Researcher: The target is a valyl-tRNA synthetase from Betaproteobacteria, possibly just one domain of it.

Target sequence: MNRAFLLAVTLAVSAPDVMAQEVSEGVKRACRSTADQTARTIAYAKRAKLDPASQVRKVADSWLEGVQTHMLLSASRADHLSEGELAALGYSYCVERRPTNVR

Starting nanobody, numbered sequentially: QVQLQESGGGLVQAGGSLRLSCAASGSISDGDIVGWYRQAPGKQREFVAISEGEDTLYAGSVKGRFTISRDNAKNTVYLQMNSLEPEDTAVYYCNVFKGSNRYWGQGTQVTVSA

In silico complex, binder last:
Amino acid sequence: MNRAFLLAVTLAVSAPDVMAQEVSEGVKRACRSTADQTARTIAYAKRAKLDPASQVRKVADSWLEGVQTHMLLSASRADHLSEGELAALGYSYCVERRPTNVR
Amino acid sequence: QVQLQESGGGLVQAGGSLRLSCAASGSISDGDIVGWYRQAPGKQREFVAISEGEDTLYAGSVKGRFTISRDNAKNTVYLQMNSLEPEDTAVYYCNVFKGSNRYWGQGTQVTVSA
């Protein structure tokens, strides 16, 4: 199977249509930034023996602060989560809980 | 759309206990993040305790003394406060994250005298 056939098959999958309907680039950017920055701060706080909840700077937005709060709770439950794993679950939660009227 | 009303605040001597309640006008489910925050005079509002499902998290200053709990059947969130200190004096606010929205109660005053 050559690379040209793989590209054509990929384009035939309906995944782009689902993503385009549900998630805007603005939402993806906000979720990625919030999840990555929060996960980095939590990971740093744990290495530094600091309280992660005191180190996370709250975003002034109810949706995104909810994401940060969820990530803090997840990290307290599961000490073994890597920074990358925490960021990934934060991003997924962020997209799932986005405001219904945000494009 | 969710209205929250706190109760149970008051004046108590240091070492005493209080139990705060927060009645919600709408349903509270395990997927909702519930919490208590407080604001002392001249200070920013700070996190006290939060809960999501069976997960809980406490501010370091209250860990071991305060316990958050909830009764989803009654749409009520509780904060049991033991071994109270004068530094715990503040207005205590109930908070719920539901979906992408955040809801606050009006607050209840807790005053701990030396």
């Amino acid at each position: 199977m050559n690379r040209a056939f793989l590209l054509a098959v990929t384009l035939a999958v309906s995944a782009p249509d689902v993503m385009a309907q549900e998630v805007s680039e603005g939402v993806k950017r906000a979720c990625r930034s919030t999840a990555d920055q929060t996960a980095r701060t939590i990971a740093y706080a744990k290495r530094a023996k600091l309280d992660p909840a005191s180190q996370v700077r709250k975003v002034a937005d109810s949706w995104l602060e909810g994401v940060q709060t969820h990530m803090l709770l997840s990290a307290s439950r599961a000490d073994h989560l890597s920074e990358g794993e925490l960021a990934a679950l934060g991003y997924s939660y962020c997209v799932e809980r986005r405001p219904t009227n945000v494009r | 759309q969710v209205q929250l009303q706190e109760s149970g605040g008051g004046l108590v001597q240091a070492g005493g206990s209080l139990r705060l309640s927060c009645a919600a006008s709408g349903s509270i489910s395990d997927g909702d993040i519930v919490g208590w925050y407080r604001q002392a005079p001249g200070k920013q509002r700070e996190f006290v305790a939060i809960s999501e499902g069976e997960d809980t998290l406490y501010a370091g200053s209250v860990k071991g003394r305060f316990t958050i709990s909830r009764d989803n059947a009654k749409n009520t969130v509780y904060l049991q406060m033991n071994s109270l200190e004068p530094e715990d004096t503040a207005v205590y606010y109930c908070n719920v994250f539901k979906g992408s929205n955040r809801y606050w109660g009006q607050g209840t005053q807790v005053t701990v005298s030396a």

Modeller: Every structure and binding outcome here is a computational prediction, not a measurement.

Researcher: What happens when the nanobody takes I33V, G99T and R102K together?

Modeller: The modelled interface deteriorates sharply. In the parent, the best design so far, Ile33 of CDR1 rests on the target's helical Thr69, His70 and Leu73. In CDR3, Gly99 grazes target Arg97 and Arg102 forms a salt bridge with target Glu65. The mutant has no reliable pose, and the substitutions' effects cannot be separated.

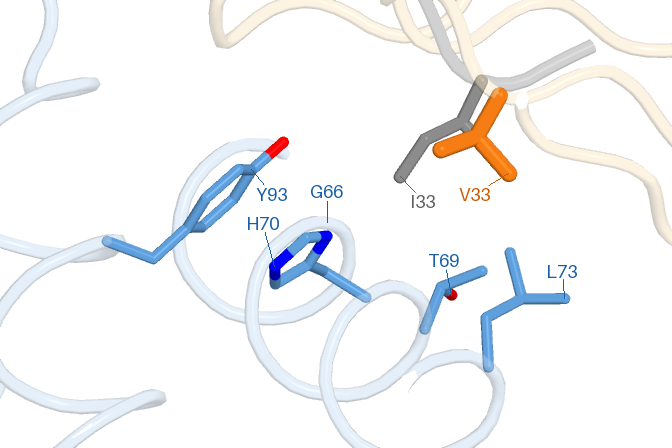
I33V near target Thr69, His70 and Leu73, with the old side chain gray, the new one orange and target residues blue. The close-ups each come from a single predicted structure, whose polar contacts are dashed; the discussion ignores those that don't recur across predictions.

Researcher: And E52S alone, in CDR2?

Modeller: There is a large deterioration, with no dependable binding pose. The parent's Glu52 hydrogen-bonds to target His70 and lies against it. Serine can also hydrogen-bond, but is probably too short to reach.

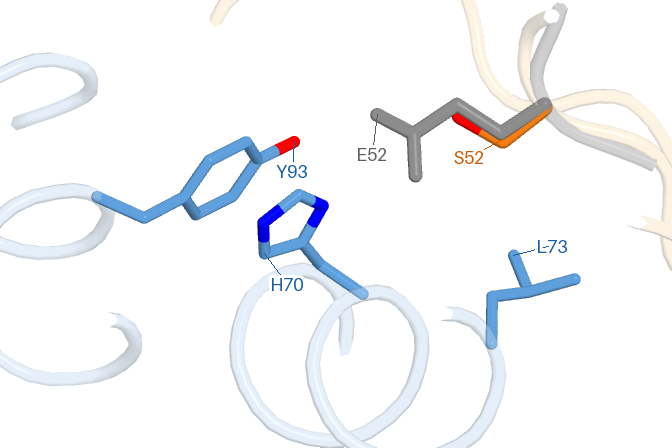
E52S, overlaid on the parent's pose, near target His70, Leu73 and Tyr93.

Researcher: How about G31A, S51G and F97M?

Modeller: The modelled interface deteriorates badly, and placement becomes uncertain. In the parent, Gly31's backbone hydrogen-bonds to target Arg97, Ser51 brushes target Leu73, and Phe97 of CDR3 covers target Glu65, Gly66 and Thr69. Exchanging a flat ring for flexible methionine could matter, but this mutant doesn't isolate that.

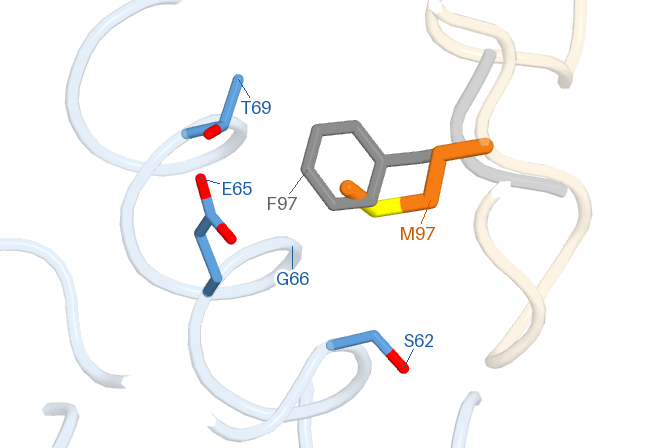
F97M beside target Glu65, Gly66 and Thr69.

Researcher: What does G31Q do in CDR1?

Modeller: It improves the modelled interface, and this mutant becomes the parent. Gln31 makes the same backbone hydrogen bond to target Arg97 that glycine did, so the contacts don't explain the gain.

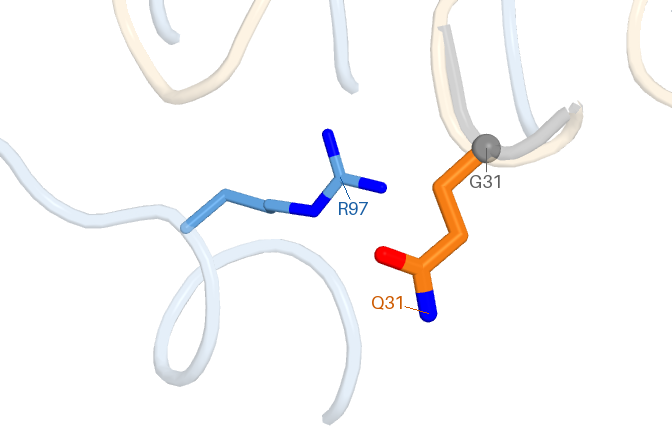
G31Q beside target Arg97.

Researcher: What about I33R, L57Q and R102N?

Modeller: A steep deterioration follows, leaving no trustworthy pose. Polar groups replace Ile33, which meets target Leu73, and CDR2's Leu57, which meets target Leu72. Asn102 also lacks the charge that paired with target Glu65. Losing nonpolar contact with the leucines is a plausible, unproven cause.

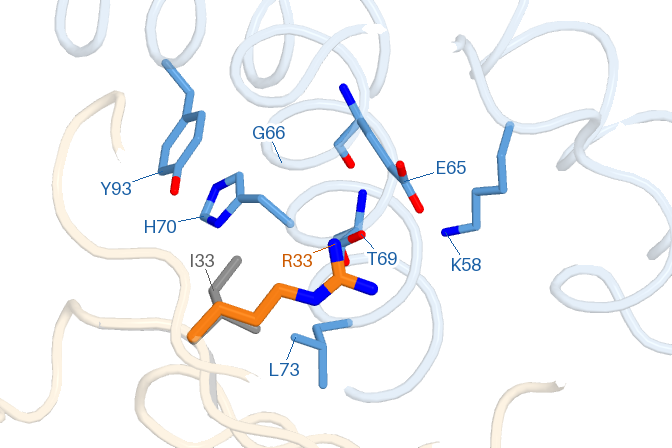
I33R, overlaid on the parent's pose, near target Thr69, His70 and Leu73.

Researcher: And D55V, L57F and F97R?

Modeller: The modelled interface deteriorates severely and cannot be placed with confidence. The parent's Asp55, in CDR2, lies against target Arg77 and forms a salt bridge that valine cannot. The mutant also enlarges the side chain facing target Leu72 and swaps the Phe97 ring for a charged group. Any of these might be responsible.

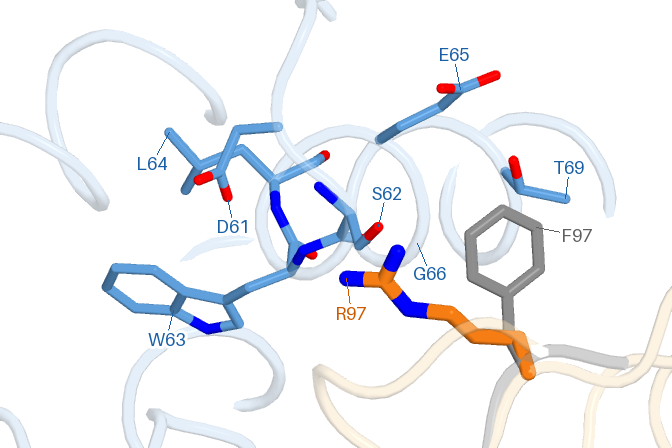
F97R, overlaid on the parent's pose, near target Glu65, Gly66 and Thr69.

Researcher: How does L57I fare by itself?

Modeller: The deterioration is large, and no convincing pose emerges. Isoleucine matches leucine in size and is also hydrophobic, but branches nearer the backbone. That suggests Leu57's fit against target Leu72, or the local backbone conformation, depends on shape.

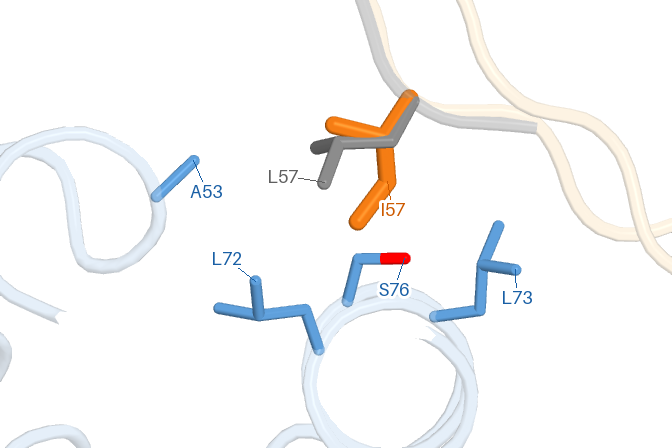
L57I, overlaid on the parent's pose, near target Ala53, Leu72, Leu73 and Ser76.

Researcher: What comes of R102M?

Modeller: The modelled interface improves, so Met102 is carried forward. Arginine's salt bridge with target Glu65 gives way to methionine nestling against target Ser62 and Glu65. Exposed salt bridges often contribute little because water competes for both charges, and close packing may be worth more here.

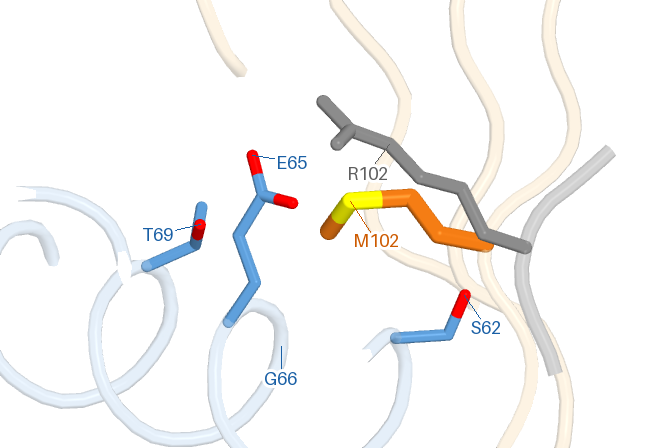
R102M beside target Ser62 and Glu65.

Researcher: And S51T, in CDR2?

Modeller: The modelled interface is essentially unchanged, and the parent stays. Threonine only skims target Leu73, as serine did. The binder's Asp55 gains contact with that leucine, without evident benefit.

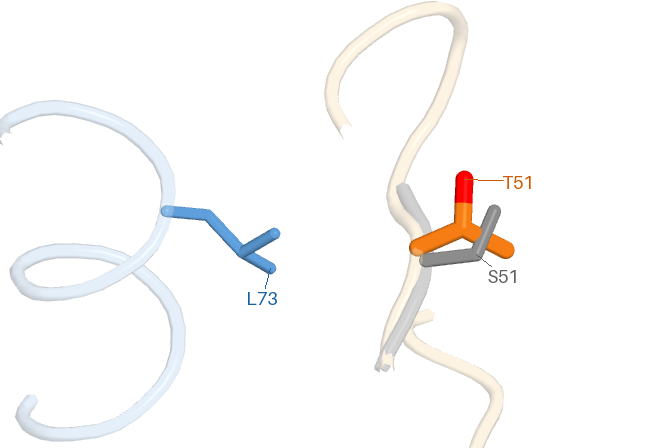
S51T beside target Leu73.

Researcher: What about D30N, Q31N and G99R together?

Modeller: They improve the modelled interface, and all three enter the parent. Binder position 30 has no lasting target contact either way, and Asn31 keeps the backbone hydrogen bond to target Arg97. Gly99 also has a backbone bond to Arg97 in the outgoing parent, whereas Arg99 merely grazes it. These contacts don't account for the gain, and no single substitution can be credited.

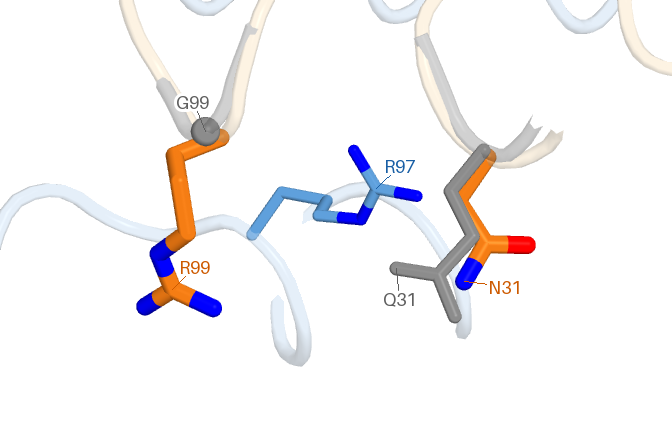
G99R and Q31N near target Arg97.

Researcher: What does F97I do?

Modeller: The modelled interface deteriorates. In this parent, Phe97 lies against target Trp63, Gly66 and Tyr93, while isoleucine keeps only Gly66. Elsewhere, the binder's Ile33 loses target Leu73. Binder Glu52 and Asp55 gain packing against target His70 and Leu73 respectively, and Arg99 hydrogen-bonds to target Arg98's backbone. Those gains apparently cannot replace a broad ring reaching the aromatic residues.

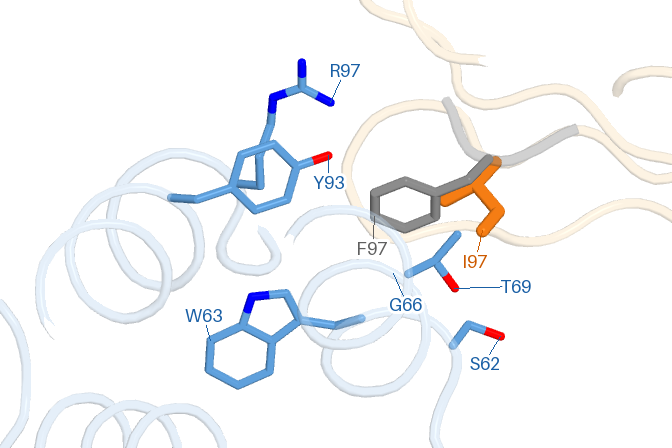
F97I among target Trp63, Gly66 and Tyr93.

Researcher: And S100E, in CDR3?

Modeller: It brings a major deterioration, with no credible pose. The parent's Ser100 tucks against target Trp63 and Pro99, and makes a backbone-to-backbone hydrogen bond with Trp63. Glutamate is probably too long or too charged for that close approach.

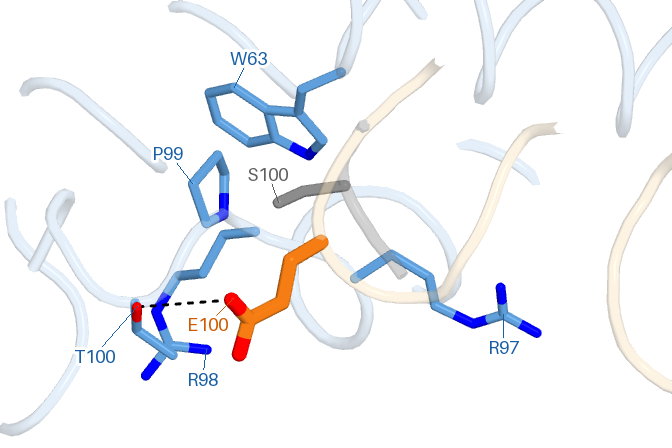
S100E near target Trp63 and Pro99.

Researcher: How do N31S, A59S and N101D fare?

Modeller: The modelled interface holds about level, so the parent is retained. Ser31 preserves the bond to target Arg97, as a backbone interaction allows. Ser59 loses alanine's faint contact with target Asp51, and Asp101 brushes target Ser62 just as asparagine did.

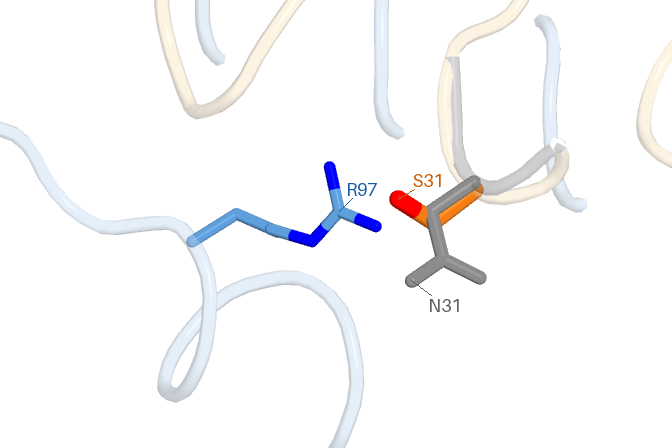
N31S beside target Arg97.

Researcher: What about N31A, E52L and E54D?

Modeller: The modelled interface deteriorates greatly, and the pose is unresolved. In the parent, Asn31 bonds to target Arg97 through its backbone, and Glu54 has no persistent target contact. Leucine cannot reproduce Glu52's hydrogen bond to target His70, which makes E52L a suspect, though the others aren't excluded.

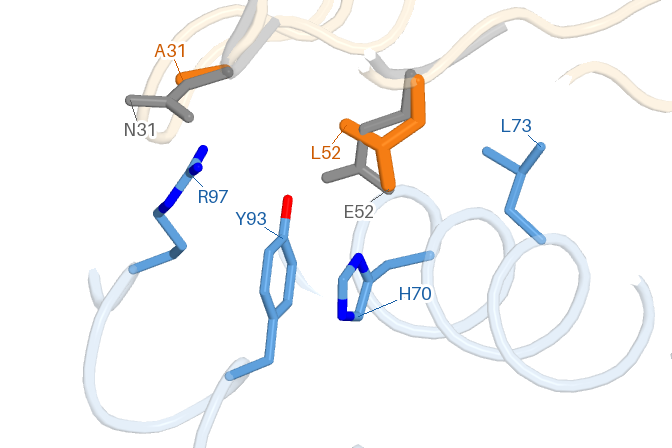
E52L and N31A, overlaid on the parent's pose, near target His70 and Arg97.

Researcher: And I33L alone?

Modeller: The deterioration is large. Like Ile33, leucine contacts target Thr69 and His70, but it picks up Gly66 and loses Leu73. Moving the branch seems to pull this side chain away from a useful hydrophobic partner.

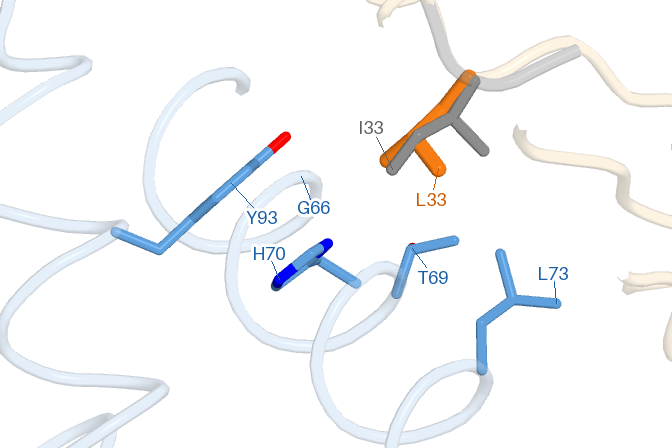
I33L among target Gly66, Thr69, His70 and Leu73.

Researcher: What happens with S51F, F97Y and N101D?

Modeller: Together they make the modelled interface deteriorate sharply. Tyr97 still lies against target Gly66 and Tyr93, but trades packing on Trp63 for a hydrogen bond to its backbone. Binder positions 51 and 101 remain in slight contact with target Leu73 and Ser62 respectively. N101D was tolerated in another combination, so the added hydroxyl or Phe51's bulk seems the likelier cause.

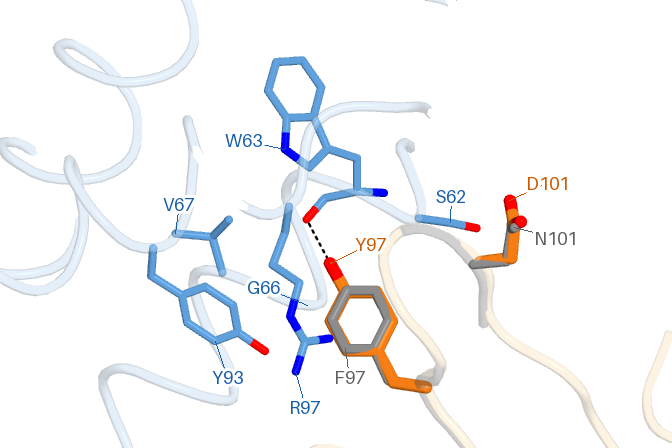
F97Y and N101D near target Ser62, Trp63, Gly66 and Tyr93.

Researcher: And E52V?

Modeller: The modelled interface deteriorates heavily, with no reliable placement. Valine cannot make Glu52's hydrogen bond to target His70. Considering serine and leucine too, the position appears to need both reach and a polar tip.

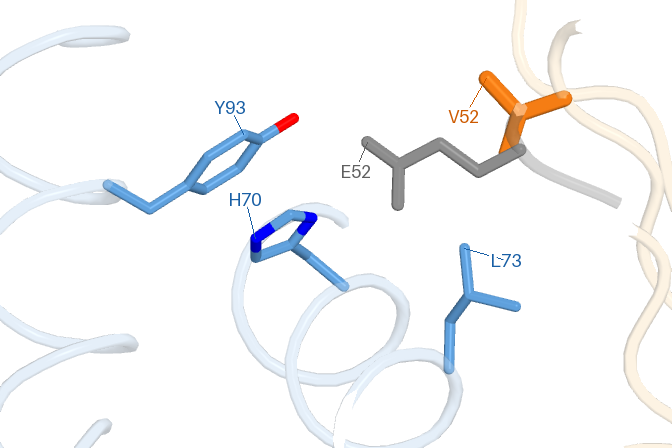
E52V, overlaid on the parent's pose, near target His70, Leu73 and Tyr93.

Researcher: Which design is best overall?

Modeller: The current parent, carrying D30N, G31N, G99R and R102M relative to the start. Its modelled interface is greatly improved and confidently predicted.

Final sequence: QVQLQESGGGLVQAGGSLRLSCAASGSISNNDIVGWYRQAPGKQREFVAISEGEDTLYAGSVKGRFTISRDNAKNTVYLQMNSLEPEDTAVYYCNVFKRSNMYWGQGTQVTVSA

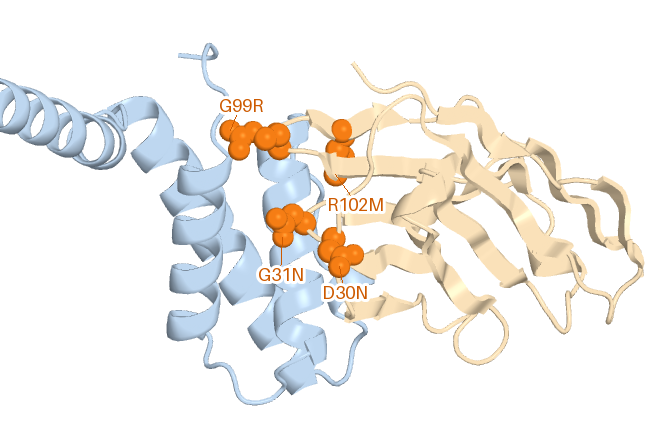
The final complex, with the target pale blue, the binder pale orange and side chains that differ from the start as orange spheres.

Researcher: What does this target want from a binder?

Modeller: The predictions favor precisely shaped nonpolar side chains along its helical surface: Ile33 against target Thr69, His70 and Leu73, Leu57 against target Leu72, and Phe97 against target Trp63, Gly66 and Tyr93. At binder position 102, methionine is preferred to arginine beside target Ser62 and Glu65.

They also favor a long hydrogen-bonding Glu52 for target His70 and a small Ser100 against target Trp63 and Pro99. Binder position 31 reaches target Arg97 through its backbone and accepts several side chains. The Asp55 salt bridge to target Arg77 persists, as does packing by Ile50 on target Thr69 and Leu73 and by framework Phe47 on target Ala53, but none is tested alone.

The predictions argue against shortening Glu52 or making it nonpolar, putting glutamate at position 100, replacing the Phe97 ring with isoleucine, and treating leucine and isoleucine as interchangeable at positions 33 and 57.